How does a small protein grip a surface that offers both close nonpolar contact and charged groups that prefer to stay wet? The site on this target, a VOC domain-containing protein from Sphingomonadaceae, mixes glycine-bearing helices and hydrophobic side chains with glutamate, arginine and exposed backbone. A binder must cover the greasy parts without leaving the polar ones short of partners.

The target sequence is: MQLNLLVLRAHNPERLAGFYTGLGLRFTPEKHGSGPLHMACDTGHGIFEIYPCSEAHTHTRGVRIGFAVTDLDGHCRQVESGFGRLVRAPQVTEWGRTATIEDPEGHVIDLTEID

The starting binder, a 72-residue minibinder, is: NVEEIELKEDASVEELIEIFKIVSDEMGYMGHFTLDYFIYLYQAGSDEEIIKELLRRNIKELMEEYKKRKSQ

Predicted structure:
Amino acid sequence: MQLNLLVLRAHNPERLAGFYTGLGLRFTPEKHGSGPLHMACDTGHGIFEIYPCSEAHTHTRGVRIGFAVTDLDGHCRQVESGFGRLVRAPQVTEWGRTATIEDPEGHVIDLTEID
Amino acid sequence: NVEEIELKEDASVEELIEIFKIVSDEMGYMGHFTLDYFIYLYQAGSDEEIIKELLRRNIKELMEEYKKRKSQ
């Protein structure tokens, strides 16, 4: 069994997609049948999608996700200069150098530096 | 200047990008990711009608927030 899909529900899907695209992911607009316009990214290991909130699908604030990144300090600098928020600055932990950020929609993101 | 901006029905993607930049700069937003993302979508050849739809929505949201802040 493999995790192959992540869906976030956002107030502004394209703004959120822009934030993650600025961090190195690539989102494109998509529409499937009569469904809403949404943003999609193929991460190489699964699909990361951002859909608008609706009456049936409320905002995903409260989710926690993690990304492995090659330039932790660079990503944190971009967050501080953009719409995101740096929650915990880069520091050494038992899992290596990590930081915690919040995206423009309030989702909590752990970043772990890799080579 | 935000109060004077008119979103013409026939505005091009380039015109809407310029308007978005003006409004976001006035609001104090750096607009780094969002503006760059719209430019990226346009340069990558994404459907122009989709780009316009997204731009119009985001410009309207920023203008509404501008009016809200000014009235407080």
């Amino acid at each position: 069994m493999q995790l192959n899909l992540l869906v976030l529900r956002a107030h502004n899907p394209e703004r959120l997609a822009g934030f993650y695209t600025g961090l190195g992911l690539r989102f494109t607009p998509e529409k499937h049948g009569s469904g809403p316009l949404h943003m999609a990214c193929d991460t190489g290991h699964g699909i990361f999608e951002i859909y608008p909130c609706s009456e049936a699908h409320t905002h995903t604030r409260g989710v926690r996700i993690g990304f492995a990144v090659t330039d932790l300090d660079g990503h944190c600098r971009q967050v501080e200069s953009g719409f995101g928020r740096l929650v915990r600055a880069p520091q050494v932990t038992e899992w290596g150098r990590t930081a915690t950020i919040e995206d423009p929609e309030g989702h909590v993101i752990d970043l772990t530096e890799i080579d | 200047n935000v109060e004077e901006i008119e979103l013409k029905e026939d505005a091009s993607v380039e015109e809407l990008i310029e308007i978005f930049k003006i409004v976001s700069d006035e609001m104090g937003y750096m607009g780094h990711f969002t503006l760059d993302y719209f430019i990226y979508l346009y340069q990558a050849g994404s459907d122009e009608e989709i780009i316009k739809e997204l731009l119009r929505r985001n410009i309207k949201e920023l203008m509404e927030e501008y009016k809200k802040r000014k009235s407080q």

Every structure and binding change described here comes from computation, and none from experiment.

At the outset, the binder's second helix lays Phe33 across target Gly18, Phe19, Gly22, Gln78 and Gly82, while binder Tyr37 hydrogen-bonds to the backbone of target Phe27. Its third helix supplies polar partners for target Asn12 and Glu14. Each round makes one or more swaps in the incumbent, the best design so far.

What happens when Y40F, S46T and E61Q are made together? The combination is predicted to impair binding, so the starting design stays. Binder Tyr40, in the second helix, rests against target Arg26, whereas phenylalanine only grazes Arg26 and Phe27. Binder Thr46 remains at the fringe of target Pro29, and Gln61 keeps the hydrogen bond to target Asn12. The missing tyrosine hydroxyl is a plausible cause, though the swaps cannot be separated.

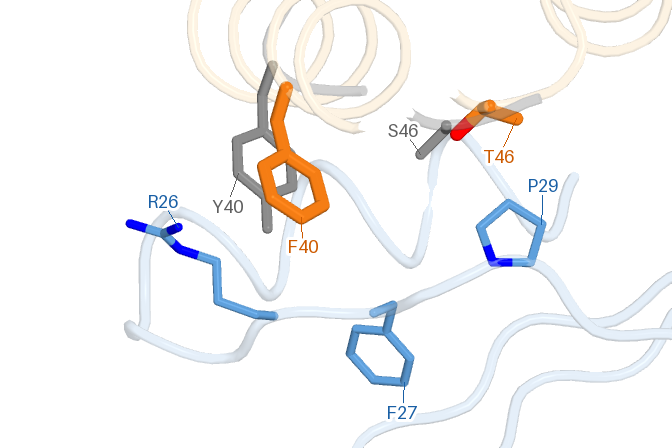
Y40F and S46T near target Arg26, Phe27 and Pro29, with old side chains gray, new ones orange and target residues blue. In every panel, a dashed line is a polar contact in that particular model; some don't hold up in repeat predictions, and the text doesn't count them.

What does Y29G do in the loop before the second helix? Predicted binding is essentially unchanged, and the incumbent holds. The tyrosine's contact with target Phe83 disappears, but binder Met30 takes it over, and binder Gly31 and His32 form backbone hydrogen bonds with target Ser81. The loop seems able to compensate by rearranging.

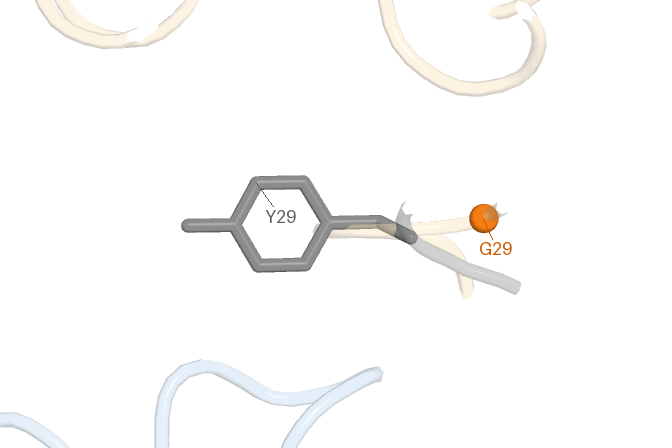
Y29G, with the old binder laid onto the new pose and no target residue close enough to draw.

How does M30A fare in the same loop? It is predicted to improve binding and is carried forward. Methionine and alanine both merely brush target Ser81, so the contacts do not explain the gain. Perhaps a long, flexible side chain with little to hold is a burden here.

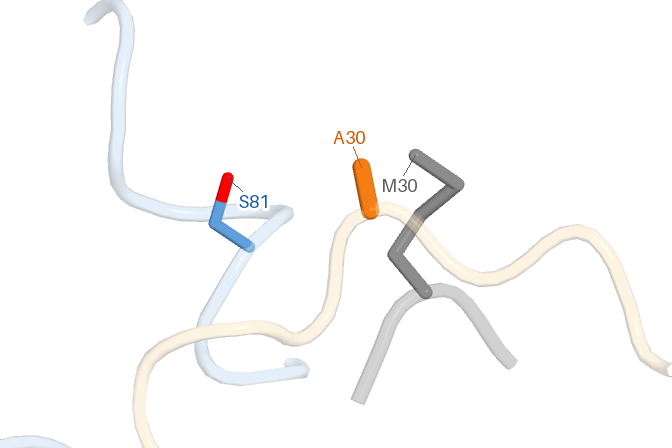
M30A beside target Ser81.

What follows from A44E, in the second helix? This swap is predicted to boost binding, and it joins the incumbent. Neither residue makes a lasting contact with the target. A distant attraction to target Arg26 is conceivable, but no salt bridge appears.

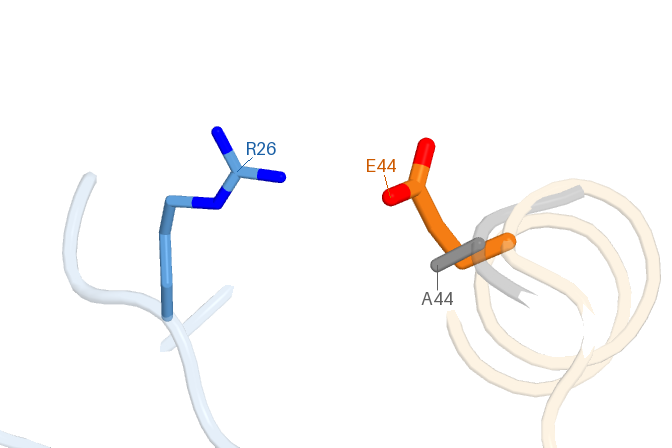
A44E with target Arg26.

What about F38D, L54R and R57Y together? They are predicted to diminish binding sharply and are discarded. In the incumbent, binder Phe38 skims target Glu14, Leu54 leans on Glu14 and Leu37, and Arg57 bonds to Asn12 and forms a salt bridge with Glu14. The variant has no reliable pose, so its contacts are unknown. Putting an acid near Glu14 while removing its salt-bridge partner could be costly, as could charging a nonpolar position.

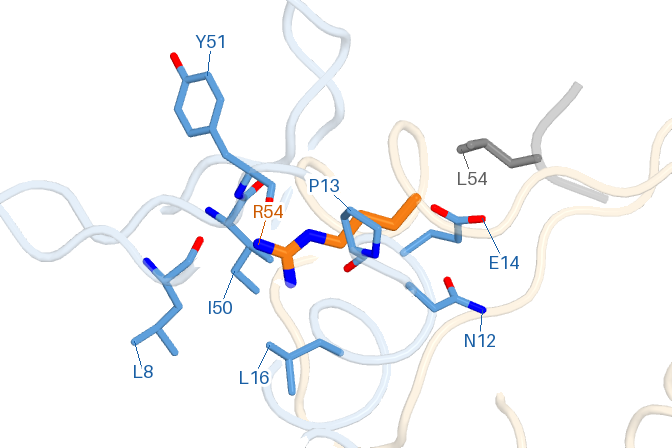
L54R, with the variant laid onto the earlier design's pose, among target residues including Asn12, Pro13, Glu14 and Leu16.

How do F33Y, Y37F and L54I compare with the incumbent? The set is predicted to impair binding severely and is dropped. Binder Tyr33 gains a hydrogen bond to target Gln78, but lacks the phenylalanine's contacts with Phe19, Leu23 and Ser81. Binder Phe37 keeps its neighbors but has no hydroxyl to bond with the target Phe27 backbone. Binder Ile54 touches the same residues as leucine did. The new hydrogen bond evidently does not offset the combined losses.

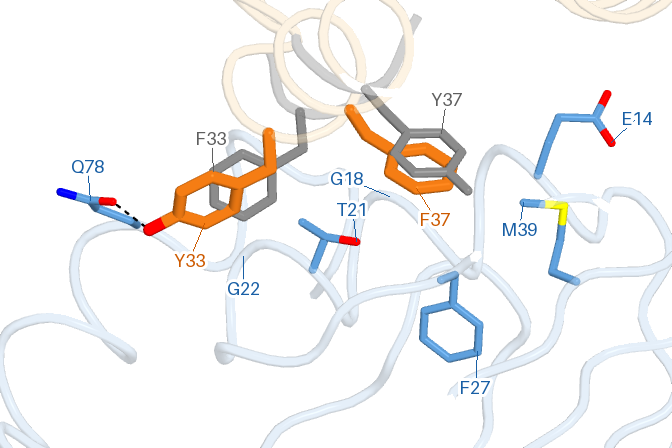
Y37F and F33Y among target Glu14, Gly18, Thr21, Gly22, Phe27, Met39 and Gln78.

What does Y40N do by itself? It is predicted to diminish binding greatly, leaving the incumbent in place. The binder's tyrosine lies against target Arg26, while asparagine holds on to nothing, and binder Tyr37 also loses target Thr21. An aromatic ring offers arginine a broad face that a short amide cannot, which probably accounts for much of the loss.

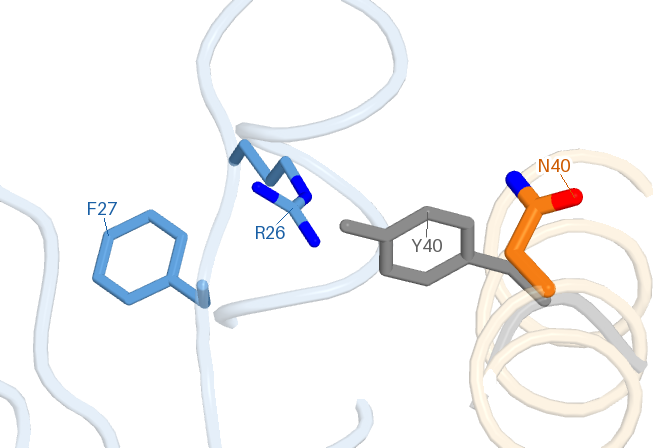
Y40N near target Arg26 and Phe27.

Where does Y29W lead? The larger ring is predicted to impair binding and is not kept. Tryptophan leaves the tyrosine's place against target Phe83 and only skirts Glu80 and Ser81, while binder His32 loses Phe83 too. With glycine, a neighbor stepped in to cover Phe83. Here none does, which may explain the difference.

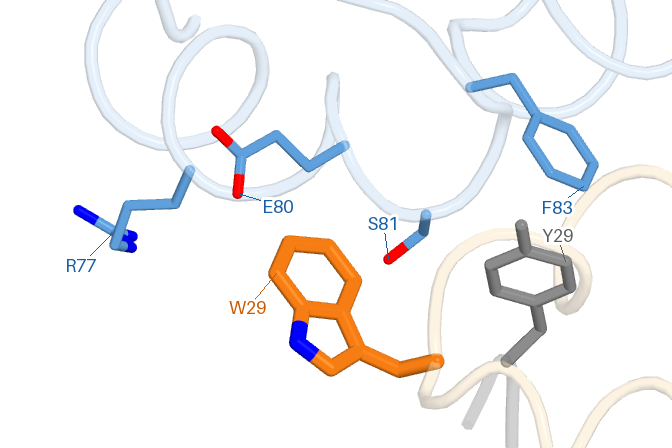
Y29W with target Arg77, Glu80, Ser81 and Phe83.

What is the effect of F33N alone? It is predicted to diminish binding, and the incumbent stands. Asparagine preserves the backbone hydrogen bond to target Ser81 and still touches Gly82, but gives up Phe19, Gly22, Leu23 and Gln78. In this background, the lost nonpolar coverage is the likely cost.

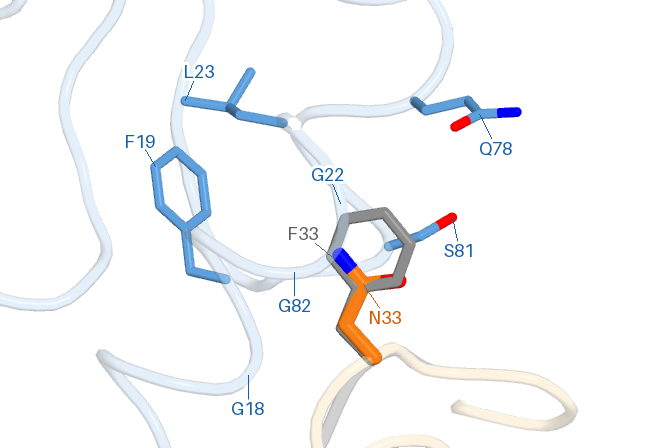
F33N facing target Gly18, Phe19, Gly22, Leu23, Gln78, Ser81 and Gly82.

How does the binder respond to F33E, Y37F and E44R? Together they are predicted to impair binding heavily, and none is retained. Binder Glu33 keeps only target Gly22 and Gly82, bringing a charge to a largely nonpolar patch. Phe37 forfeits the bond to the target Phe27 backbone, and Arg44 reverses a charge without finding a partner. Any of these could contribute.

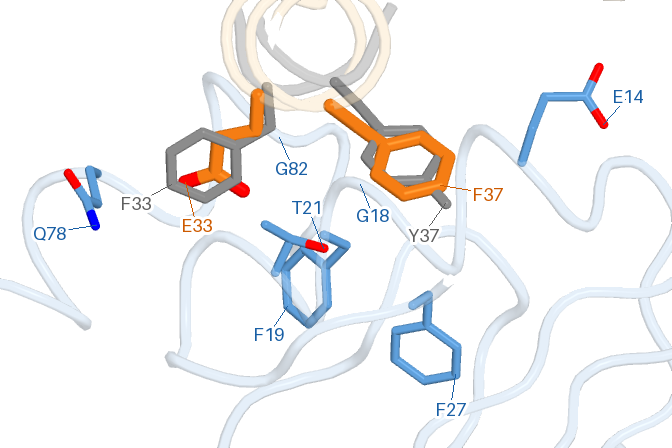
Y37F and F33E with target Glu14, Gly18, Phe19, Thr21, Phe27, Gln78 and Gly82.

What comes of F33Y, Y40I and E61N? This trio is predicted to diminish binding steeply and is set aside. Binder Tyr33 again bonds to target Gln78, and Ile40 still meets Arg26, but the shorter Asn61 no longer reaches Asn12. The unchanged binder Tyr37 also loses its bond to the target Phe27 backbone, suggesting a shifted helix. A new salt bridge between binder Glu65 and target Arg15 does not rescue the design.

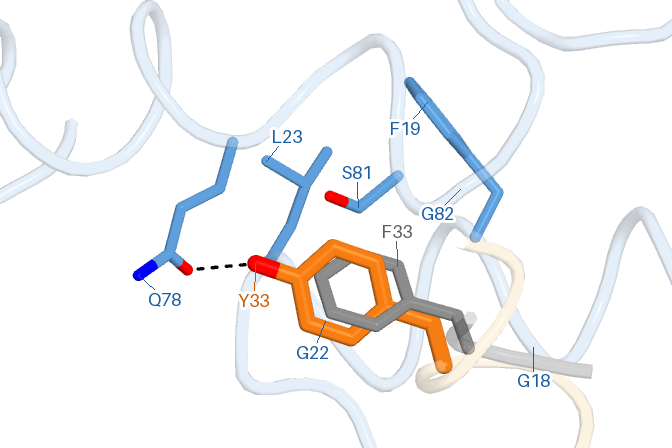
F33Y with target Gly18, Phe19, Gly22, Leu23, Gln78, Ser81 and Gly82.

What happens with Y37F and E48D? The pair is predicted to impair binding, so the incumbent remains. Binder position 48, in the third helix, stays clear of the target with either acid. Phe37 keeps the ring's contacts and adds target Glu14, but the hydrogen bond to Phe27 goes, as does the backbone bond from binder Phe33 to target Ser81. The hydroxyl is the likelier explanation, although it is not tested alone.

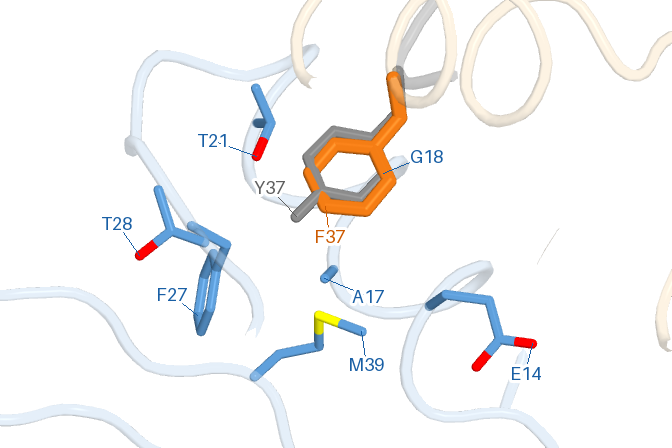
Y37F with target Glu14, Ala17, Gly18, Thr21, Phe27, Thr28 and Met39.

And F33N paired with Y37F? These swaps are predicted to diminish binding and go no further. Binder Asn33 now touches only target Gly82, and Phe37 again lacks the bond to Phe27. The second helix thus loses both of its hydrogen bonds to the target's backbone. Since F33N is unfavorable alone, the share owed to Y37F is unclear.

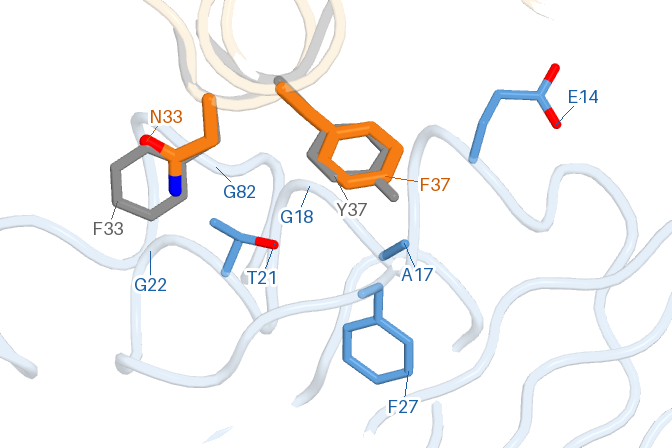
Y37F and F33N with target Glu14, Ala17, Gly18, Thr21, Gly22, Phe27 and Gly82.

What if F33N comes with L54M and R57K? The combination is predicted to improve binding and becomes the incumbent. Binder Asn33 touches target Gly18, Ser81 and Gly82 and keeps the backbone bond to Ser81. Met54 retains target Glu14 and Leu37 and extends to Pro29 and Met39, while Lys57 preserves the Glu14 salt bridge but lets go of Asn12. Given how F33N fares alone, the gain probably comes from the third helix, perhaps from flexible methionine filling more of the nonpolar surface.

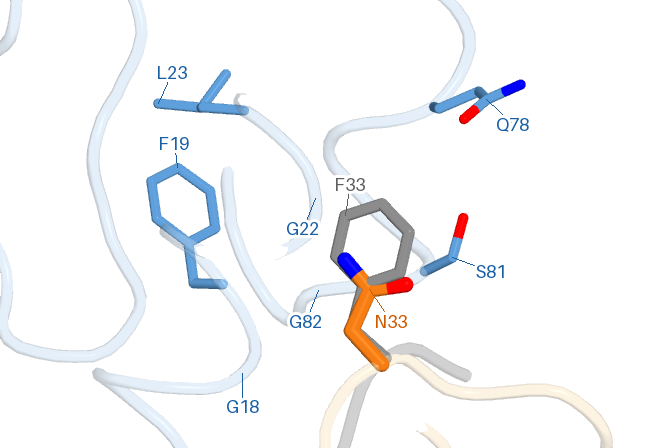
F33N beside target Gly18, Phe19, Gly22, Leu23, Gln78, Ser81 and Gly82.

How do Y29N, N33F and M54I change matters? They are predicted to impair binding drastically and are rejected. Binder Asn29 releases target Phe83, and the branched Ile54 keeps only Glu14, abandoning Pro29, Leu37 and Met39. The restored Phe33 meets target Gln78 and Ser81 without recovering its earlier spread. What a residue can reach appears to depend on the rest of the interface.

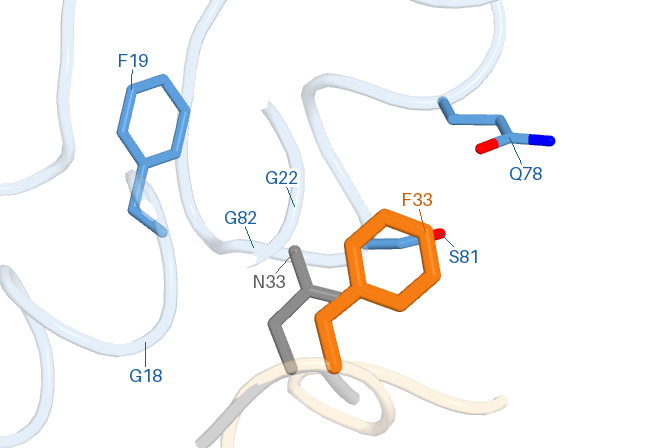
N33F with target Gly18, Phe19, Gly22, Gln78, Ser81 and Gly82.

What does L62R do in the third helix? It is predicted to diminish binding by a wide margin, and the incumbent stays. The binder's leucine has only a glancing contact with target Arg15, and arginine has a similarly faint one with Phe83. Yet binder His32 loses Phe83, and Asn33 loses its backbone bond to Ser81. Repulsion from Arg15 or disturbed packing within the binder might be responsible.

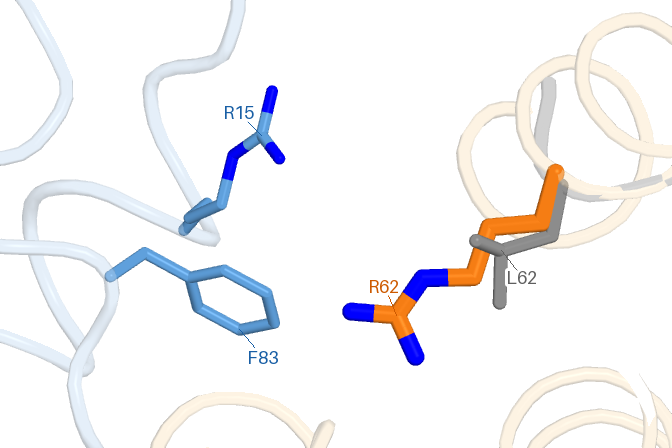
L62R with target Arg15 and Phe83.

What results from H32D and N33L? The pair is predicted to boost binding and is adopted. Binder Asp32 touches target Phe83 as histidine did. Leu33 trades target Gly18 for Gln78, keeping Gly82 and the backbone bond to Ser81, and binder Ala30 adds a backbone hydrogen bond to Ser81. Leucine may suit this shallow patch better than an amide does, but neither swap can be credited alone.

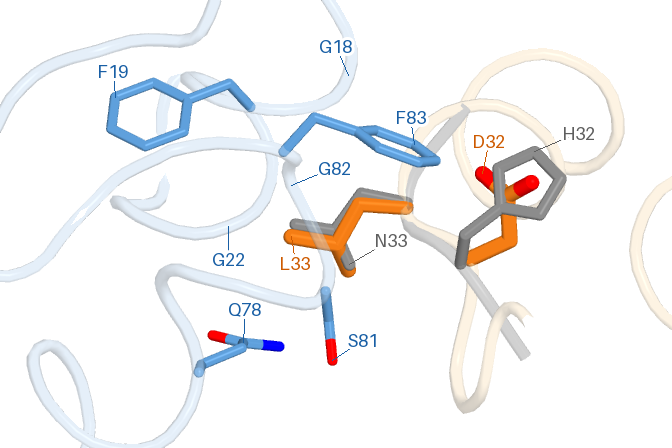
N33L and H32D with target Gly18, Phe19, Gly22, Gln78, Ser81, Gly82 and Phe83.

That design is the best overall. It differs from the start by M30A, H32D, F33L, A44E, L54M and R57K, has a confidently modelled interface, and is predicted to bind far better than the starting binder.

Its sequence is: NVEEIELKEDASVEELIEIFKIVSDEMGYAGDLTLDYFIYLYQEGSDEEIIKEMLRKNIKELMEEYKKRKSQ

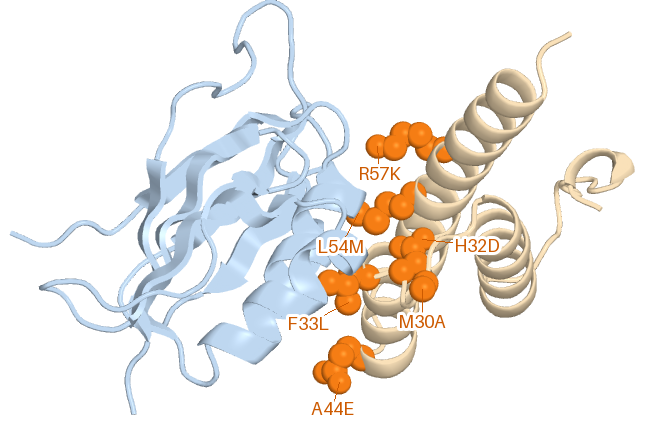
The whole final complex, with the target pale blue, the binder pale orange and side chains that differ from the start as orange spheres.

What, then, does this target want from a binder? The predictions favor tyrosine at binder position 37, with its ring over target Ala17 and Gly18 and a hydrogen bond to the Phe27 backbone, and tyrosine at 40 against target Arg26. They favor nonpolar side chains around target Pro29 and Leu37, supplied by binder Leu41, Ile50 and Met54. Target Glu14 is met by a positive charge at binder position 57 and by Asn58, which also bonds to Asn12. At the other end, the best design sets Leu33 against target Gln78 and Gly82, makes backbone hydrogen bonds to Ser81, and covers Phe83 with its loop. Alanine at binder position 30 and glutamate at 44 each help, for reasons the contacts leave open.

The predictions disfavor asparagine at 40, tryptophan at 29 and arginine at 62, each tested alone. Asparagine at 33 is also a handicap alone, though other swaps can outweigh it. Phenylalanine at 37, tyrosine or glutamate at 33, and isoleucine or arginine at 54 appear only in losing combinations, so they are best avoided, with less certainty about the cost of each.